Student: The target is the chromosomal replication initiator DnaA C-terminal domain-containing protein from Chryseobacterium: MKSKCRIPRIVVKICNTLDVTTKEVRSQNRRQDYCDARKIISNVLKSEGLTYEHIGRILKRNHSTIVYNLKEYDFMINSNRNFQYKVSVIKQVLKNEKAAYT

The starting nanobody, numbered sequentially, is: EVKLVESGGGLVQPGGSLRLSCAASGFTFNDSYMGWYRQTPGKQRDLVADILGKSWTDYGDSVKGRFTISRDNTKNTVYLQMNSLKPEDTAVYYCAREDYGDDDTETYWGQGTQVTVSS

The two are predicted to dock like this:
């Protein structure tokens, strides 16, 4: 049975927290908050063990773009206070989500 | 070839517990998005629980707090621990492997295992 395009709920949660939509994140729009969301999503999914190719299918990007996003994540997390704040909020939200099931 | 084999179903009294297992082969298991669905006659398959990557889980509203999905990557196996079972949990339970983010990707299904909750 073929599935309609599904987006993992962890990705939907990140998008909601950052006040963007999954449609916007999967678009070609280069607005900074969408780009930040894509970097954060790429990092979170990679840390869960997903391949670059799988992350790319989720974000409608090729795997080389995901590699680039992860490099930019590493730069931004060390150099940009607004980005650091977004990441800290996401980490807290995801931590709370996991705790709700224990 | 992708194969999913469910086991662990059966008849149980209300309030009881069951643990379902799904043995997977034919794909890279650790990256996979695995789930459990259930179906009653004449109805669509409903998401019960899914697990993405190492540890991200989600649950249908009616099973939150009662069911737990987990995975053991060394055994290529996904589990569904079902506690506090109710008659409305009676269904055929299917293991699924999905590939999120692609409209044309097929969901791979096991053959299903019957769970019946009855006094």
């Amino acid at each position: 049975m073929k599935s309609k395009c599904r987006i993992p709920r962890i990705v939907v949660k990140i998008c909601n927290t950052l006040d963007v939509t999954t449609k916007e994140v999967r678009s070609q729009n280069r607005r900074q908050d969408y780009c930040d969301a894509r970097k954060i999503i790429s990092n979170v999914l990679k840390s869960e063990g997903l391949t670059y190719e799988h992350i790319g299918r989720i974000l409608k990007r090729n795997h080389s773009t995901i590699v680039y996003n992860l490099k930019e994540y590493d730069f931004m997390i060390n150099s940009n206070r607004n980005f650091q704040y977004k990441v800290s909020v996401i980490k807290q939200v995801l931590k709370n989500e996991k705790a709700a099931y224990t | 070839e992708v194969k999913l084999v469910e086991s662990g179903g059966g008849l149980v009294q209300p309030g009881g517990s069951l643990r379902l297992s799904c043995a997977a082969s034919g794909f890279t298991f650790n990256d996979s998005y695995m789930g459990w669905y259930r179906q009653t006659p004449g109805k669509q398959r409903d998401l019960v629980a899914d697990i993405l990557g190492k540890s991200w889980t989600d649950y249908g509203d009616s099973v939150k707090g009662r069911f737990t999905i987990s995975r053991d990557n060394t055994k290529n196996t996904v589990y569904l621990q079902m506690n506090s079972l109710k008659p409305e949990d009676t269904a055929v339970y299917y293991c699924a492997r999905e590939d999120y983010g692609d409209d044309d990707t097929e969901t791979y299904w096991g053959q299903g295992t019957q769970v019946t909750v009855s006094s």

Tutor: However plausible, all the structures and binding effects here are computed, not measured.

Student: What does the first trial, Asp31Pro/Tyr100Asp, do?

Tutor: It ranks about level with the start, which remains the working design. In CDR1, proline gives up Asp31's hydrogen bonds to target Thr51 and His54. In CDR3, residue 100 trades packing against target Arg6, Ile7 and Pro8 for contact with His54 and a backbone hydrogen bond to Arg57, which may offset the losses.

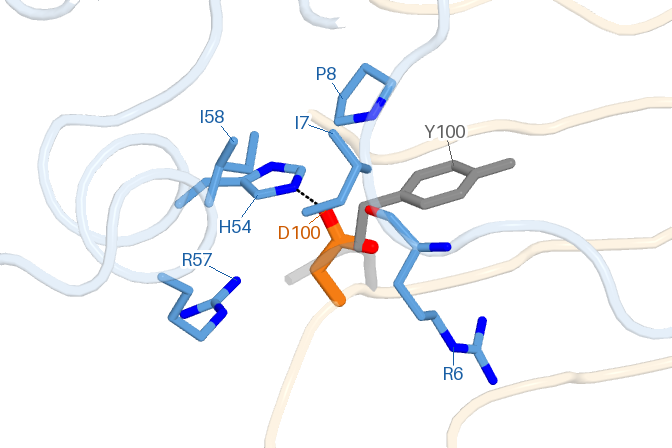
Tyr100Asp, with the old side chain gray, the new one orange, and target residues, including Arg6, Pro8 and His54, blue. Only one of the repeated predictions is pictured each time, with dashes for its possible hydrogen bonds; the text goes by what most predictions agree on, which may be fewer bonds.

Student: What about Asp103Phe/Glu106Asn in CDR3?

Tutor: Predicted binding is essentially unchanged, so neither is kept. Both original residues only graze the target's N-terminus. Asn106 does likewise, and Phe103 finds no lasting partner.

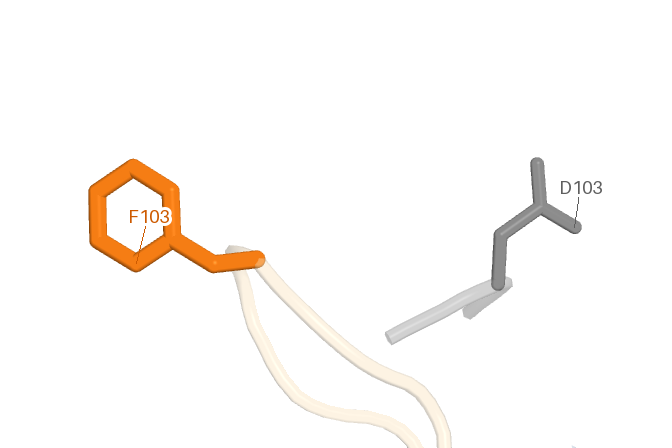
Asp103Phe, with the old binder overlaid on the new pose.

Student: And Lys54Tyr/Trp56Arg in CDR2?

Tutor: It ranks worse, and the complex cannot be modelled reliably. Trp56 had rested against target Ile10, Leu94, Glu97 and Lys98. Arginine probably replaces that broad ring poorly, though changing Lys54, beside target Glu48, may also matter.

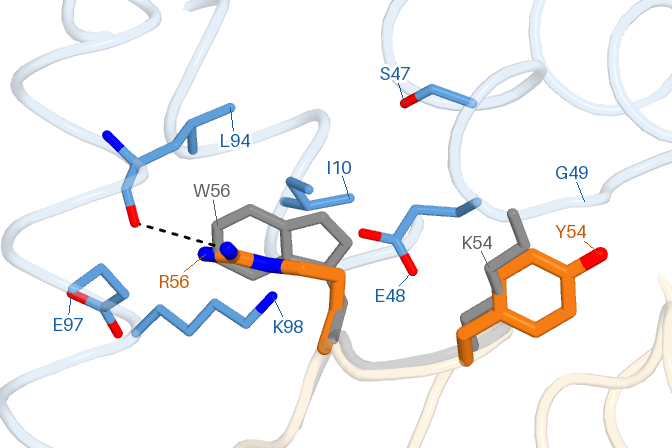
Lys54Tyr/Trp56Arg near target Ile10, Glu48, Leu94 and Lys98.

Student: How does Asp99Tyr/Asp104Tyr in CDR3 fare?

Tutor: It is predicted to bind better and becomes the working design. Tyr99 replaces a salt bridge to target Arg57 with packing, and Tyr104 lies against target Lys2, which aspartate hardly reached. Aromatic rings plausibly suit these long basic side chains. Binder Asp103 also gains a salt bridge to target Lys60.

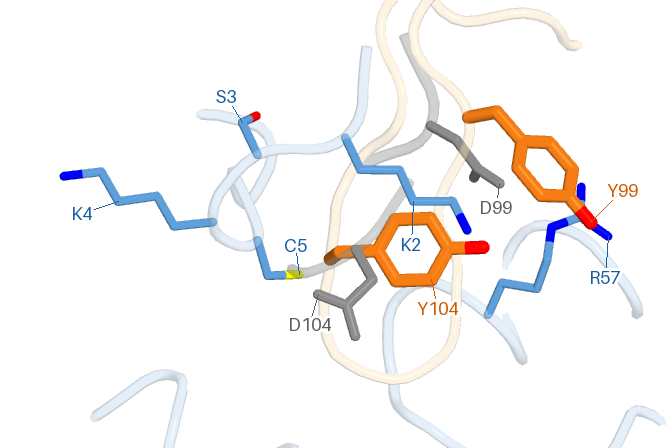
Asp99Tyr/Asp104Tyr near target Lys2 and Arg57, with the old binder overlaid on the new pose.

Student: What happens with Leu52Tyr/Thr107Tyr?

Tutor: It scores below the working design. In CDR2, Tyr52 keeps leucine's contact with target Pro8 but loses Leu50, suggesting a poorer fit to that hydrophobic patch. Residue 107 in CDR3 retains its backbone hydrogen bond to target Met1.

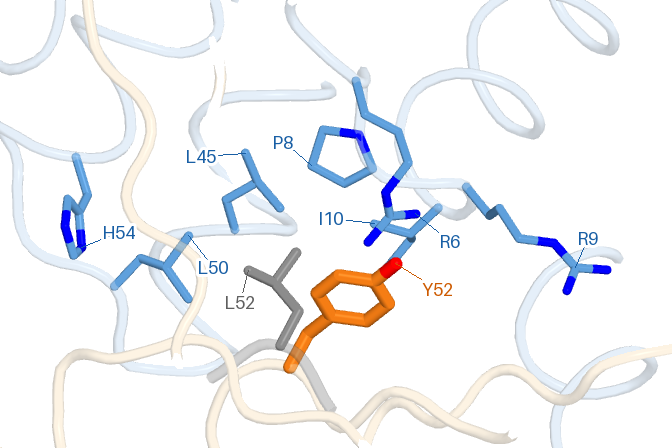
Leu52Tyr near target Pro8, Ile10, Leu45 and Leu50.

Student: And Thr105Ser/Glu106Gly?

Tutor: This pair is expected to reduce affinity. Thr105 had hydrogen-bonded to target Ser3 and the Arg6 backbone, while Glu106 leaned on target Lys2. Neither replacement holds a stable contact, perhaps because smaller, more flexible residues loosen this stretch of CDR3.

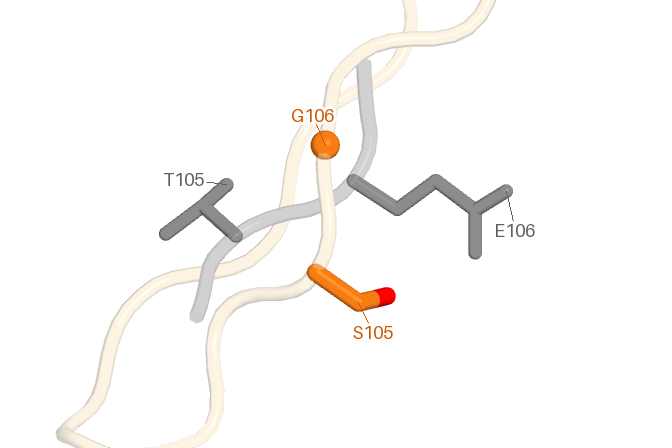
Thr105Ser/Glu106Gly, with the old binder superimposed on the new pose.

Student: What about Tyr59Trp/Tyr99Leu?

Tutor: It underperforms in silico. Trp59 in CDR2 still meets target Tyr101, but Leu99 scarcely reaches target Arg57, and binder Tyr100 stops packing against target Cys5 and Arg57. That points toward position 99, without isolating it.

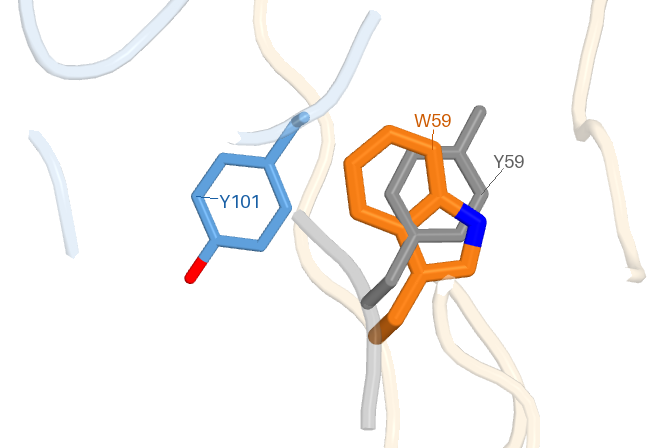
Tyr59Trp beside target Tyr101.

Student: How does Ser55Ala/Tyr99Glu do?

Tutor: It ranks far worse. Alanine lacks the hydroxyl that lets Ser55 in CDR2 hydrogen-bond to target Glu48 and Lys98. Glu99 loses tyrosine's packing against target Arg57 and, despite its opposite charge, forms no steady salt bridge. Either loss could contribute.

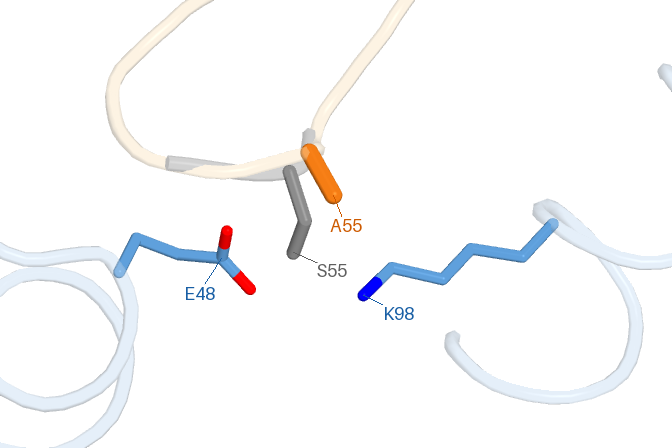
Ser55Ala beside target Glu48 and Lys98.

Student: And Ser32Lys/Leu52Ile?

Tutor: It is predicted to bind far worse, with no trustworthy pose to explain why. Ser32 in CDR1 had only brushed target His54. Lysine might be repelled by nearby target Arg57, or isoleucine's branching might fit target Pro8 and Leu50 poorly.

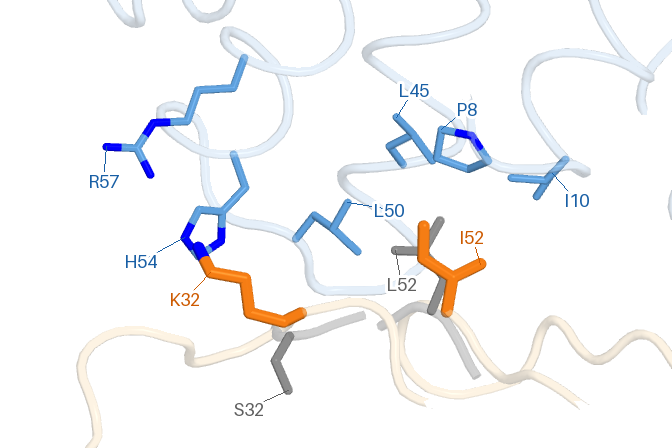
Ser32Lys/Leu52Ile near target Pro8, Leu50, His54 and Arg57.

Student: What does Tyr33Arg/Lys54Leu do?

Tutor: It scores below the working design. Tyr33 in CDR1 had touched target Pro8, whereas arginine puts a positive charge near target Arg6, probably unfavorably. Leu54 keeps its backbone pairing with target Glu48 but loses lysine's hydrogen bond to the target's Ser47 backbone.

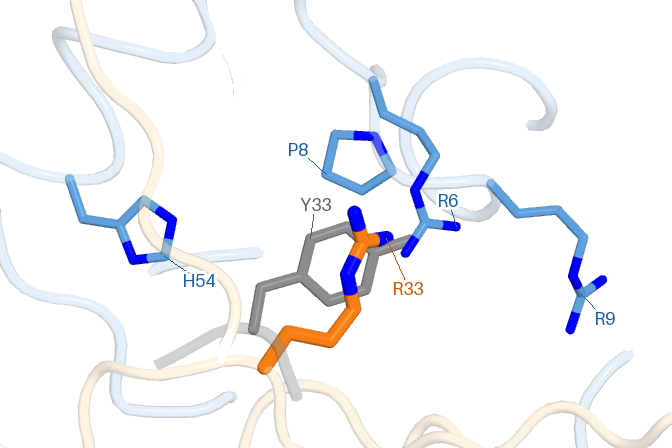
Tyr33Arg near target Arg6, Pro8, Arg9 and His54.

Student: What about Tyr33Gln/Asp102Gly?

Tutor: It outperforms the working design in silico, and both mutations are carried forward. Neutral Gln33 only skims target Pro8, so the ring seems dispensable. In CDR3, Asp102 had little contact with target Arg26 or Lys60, while Gly102 hydrogen-bonds to that arginine through its backbone. Binder Tyr99 also gains a hydrogen bond to target Arg57. Glycine may let the loop settle more comfortably.

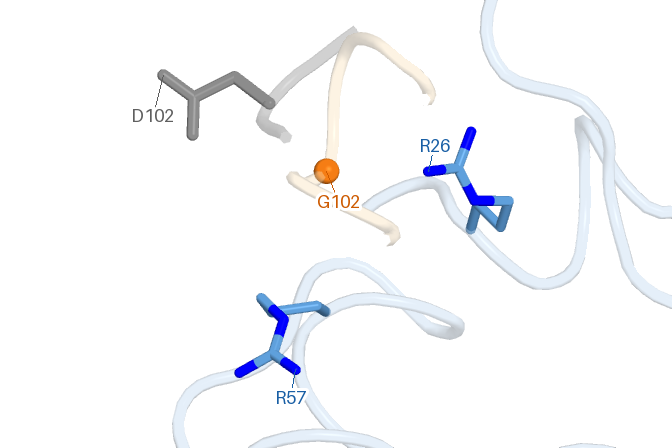
Asp102Gly near target Arg26 and Arg57.

Student: And Leu52Phe/Tyr99Asp?

Tutor: It ranks far worse. Phe52 adds target Ile10 and Leu45 to leucine's contacts, but Asp99 loses both the packing and the hydrogen bond to target Arg57, without recovering the starting salt bridge. Opposite charge alone seems insufficient there.

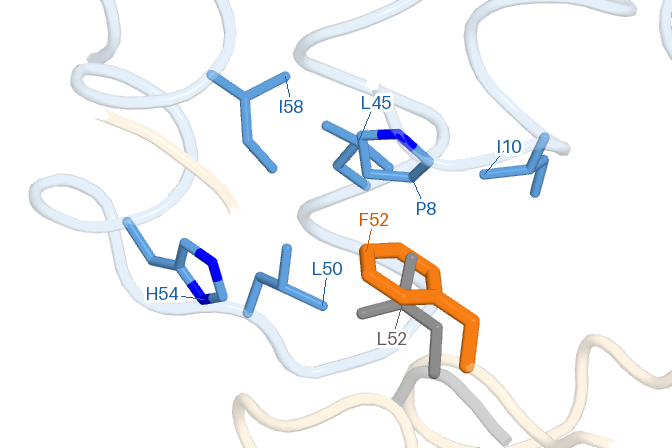
Leu52Phe among target Pro8, Ile10, Leu45 and Leu50.

Student: How does Glu98Ile/Tyr100Phe in CDR3 fare?

Tutor: It is expected to enhance affinity and becomes the working design. Ile98 surrenders a salt bridge to target Arg6, and Phe100 loses tyrosine's hydrogen bond to that residue's backbone. However, the ring now packs against target Cys5, Ile7 and Arg57 as well as Arg6, Pro8 and Ile58. Broader packing may outweigh the polar losses, though neither mutation is tested alone.

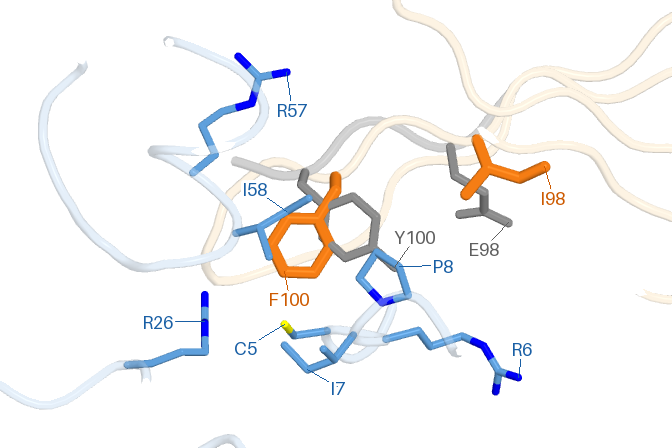
Glu98Ile/Tyr100Phe near target Cys5, Arg6, Ile7, Pro8, Arg57 and Ile58.

Student: What happens with Gly53Tyr/Thr105Met?

Tutor: It scores far below the working design. Tyr53 in CDR2 lies against target Glu48, Gly49 and Leu50, where glycine made little contact, but binder Asp31 loses part of its hold on target Thr51 and His54. Met105 swaps a hydrogen bond to the target's Arg6 backbone for packing against Cys5 and Arg6. Added bulk may disturb well-placed polar contacts.

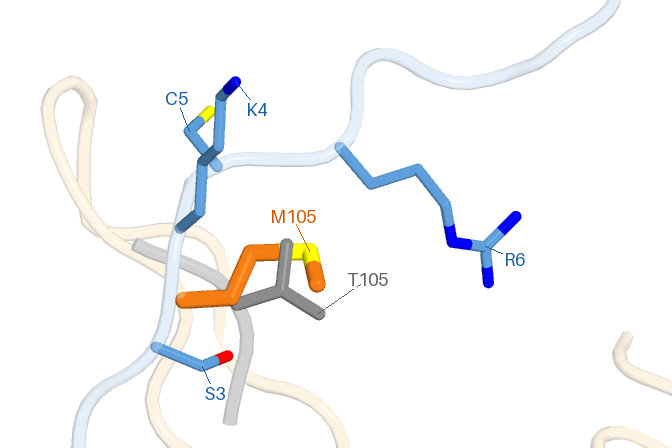
Thr105Met beside target Ser3, Lys4, Cys5 and Arg6.

Student: And Trp56Lys/Asp103Asn?

Tutor: It is predicted to bind far worse, and its placement on the target is uncertain. It removes both the ring covering target Ile10 and Leu94 and the charge paired with target Lys60. As with arginine, a basic residue seems a poor substitute for Trp56.

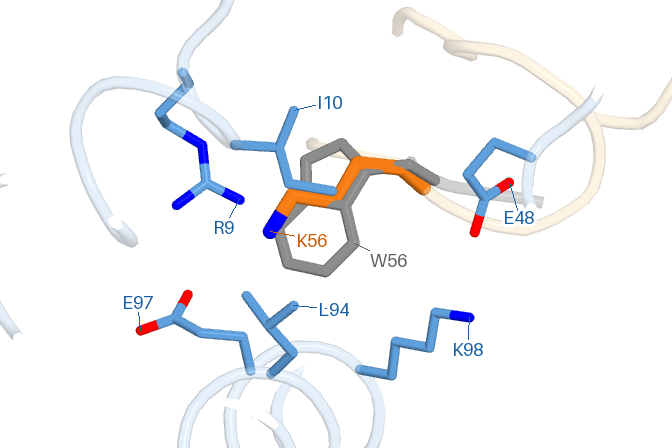
Trp56Lys laid onto the earlier design's pose, near target Ile10, Leu94, Glu97 and Lys98.

Student: What about Leu52Phe/Gly102Asp?

Tutor: It underperforms heavily in silico. Phe52 again touches more of the target than leucine, and Asp102 keeps the backbone hydrogen bond to target Arg26. The contacts do not explain this drop.

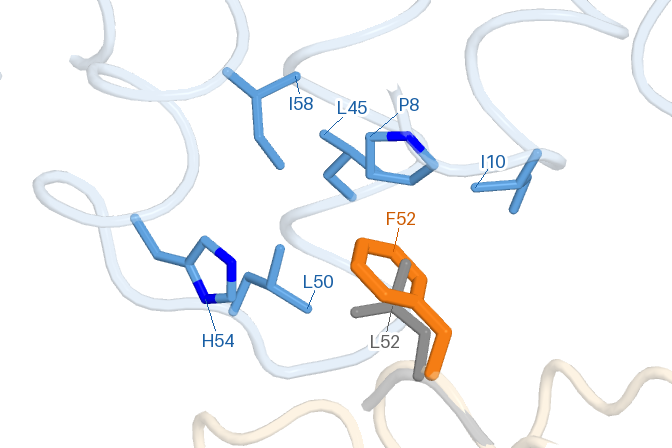
Leu52Phe near target Pro8, Ile10, Leu45 and Leu50.

Student: How does Ser55Tyr/Tyr104Asp do?

Tutor: It ranks far worse. Tyr55 keeps a backbone hydrogen bond to target Glu48 but loses serine's side-chain bonds to target Glu48 and Lys98, perhaps because its hydroxyl sits too far out. Asp104 still touches target Lys2, while binder Phe100 loses contact with target Pro8.

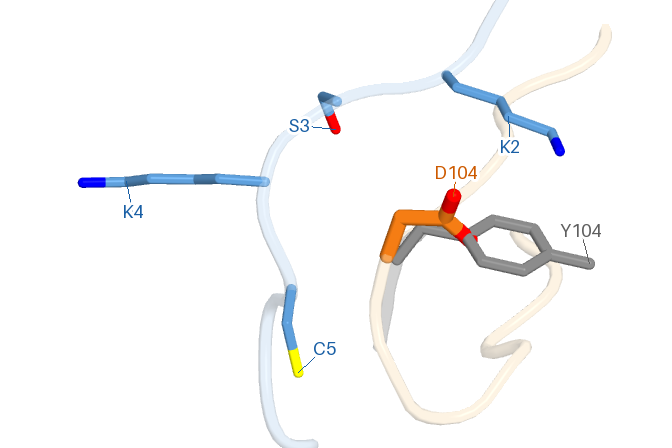
Tyr104Asp beside target Lys2, Ser3, Lys4 and Cys5.

Student: And Lys54Leu/Tyr104Asp?

Tutor: It is expected to reduce affinity sharply. Leu54 again loses the hydrogen bond to target Ser47. Asp104 stays against target Lys2, but binder Phe100 once more leaves target Pro8, hinting that Tyr104 helps position CDR3. New salt bridges from binder Asp31 and Glu106 to target Arg57 and Lys2, respectively, apparently cannot compensate.

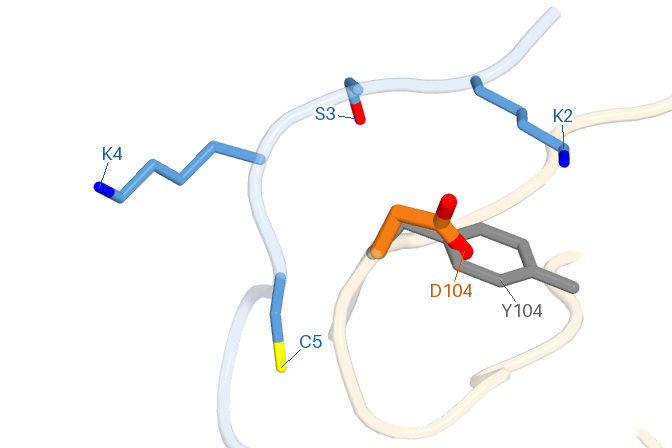
Tyr104Asp alongside target Lys2 through Cys5.

Student: What does Leu52Phe/Thr105Glu do?

Tutor: It scores below the working design. Phe52 broadens its packing as before, and Glu105 keeps threonine's hydrogen bonds while adding a salt bridge to target Arg6. However, binder Asp58 and Tyr59 stop packing against target Arg9 and Tyr101, respectively, so phenylalanine may be shifting CDR2 here.

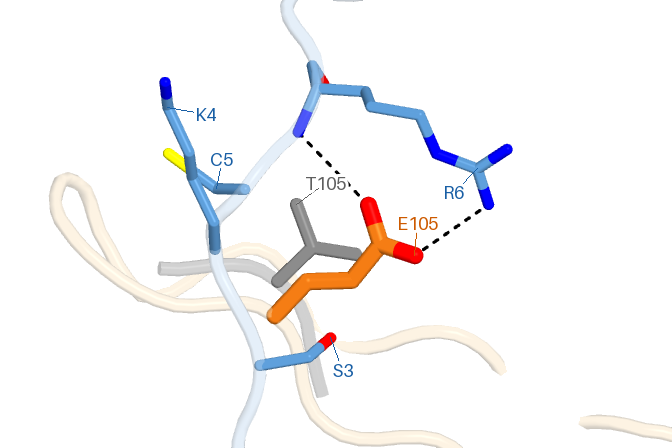
Thr105Glu beside target Ser3, Lys4, Cys5 and Arg6.

Student: Which design comes out best overall?

Tutor: The one carrying Tyr33Gln/Glu98Ile/Asp99Tyr/Tyr100Phe/Asp102Gly/Asp104Tyr. It ranks far better than the start, and its interface is confidently predicted. Its sequence is: EVKLVESGGGLVQPGGSLRLSCAASGFTFNDSQMGWYRQTPGKQRDLVADILGKSWTDYGDSVKGRFTISRDNTKNTVYLQMNSLKPEDTAVYYCARIYFGGDYTETYWGQGTQVTVSS

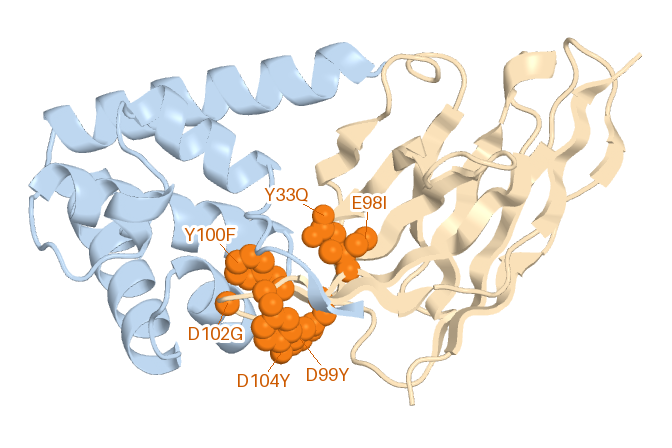
The whole final complex, with the target pale blue, the binder pale orange and side chains that differ from the start as orange spheres.

Student: So what does this target want from a binder?

Tutor: In CDR3, the predictions favor aromatic rings against basic and hydrophobic residues: Tyr99 on target Arg57, Phe100 across target Cys5 to Pro8 and Ile58, and Tyr104 on target Lys2. They also favor flexible Gly102 near target Arg26 and Thr105 hydrogen-bonding along the target's N-terminal strand, with Asp103 retained opposite target Lys60.

In CDR2, they favor the original residues: a medium-sized hydrophobic Leu52 on target Pro8 and Leu50, a small Gly53, Lys54 and Ser55 hydrogen-bonding around target Glu48, and the large Trp56 ring over target Ile10 and Leu94. In CDR1, the best model keeps Asp31 bonded to target Thr51 and His54, with a neutral residue at 33.

The predictions disfavor basic residues at binder positions 33 and 56, rings at 52, 53 and 55, and acids at 99 and 104. Since the mutations come in pairs, each preference is an inference, and extra contacts or salt bridges alone do not ensure better predicted binding.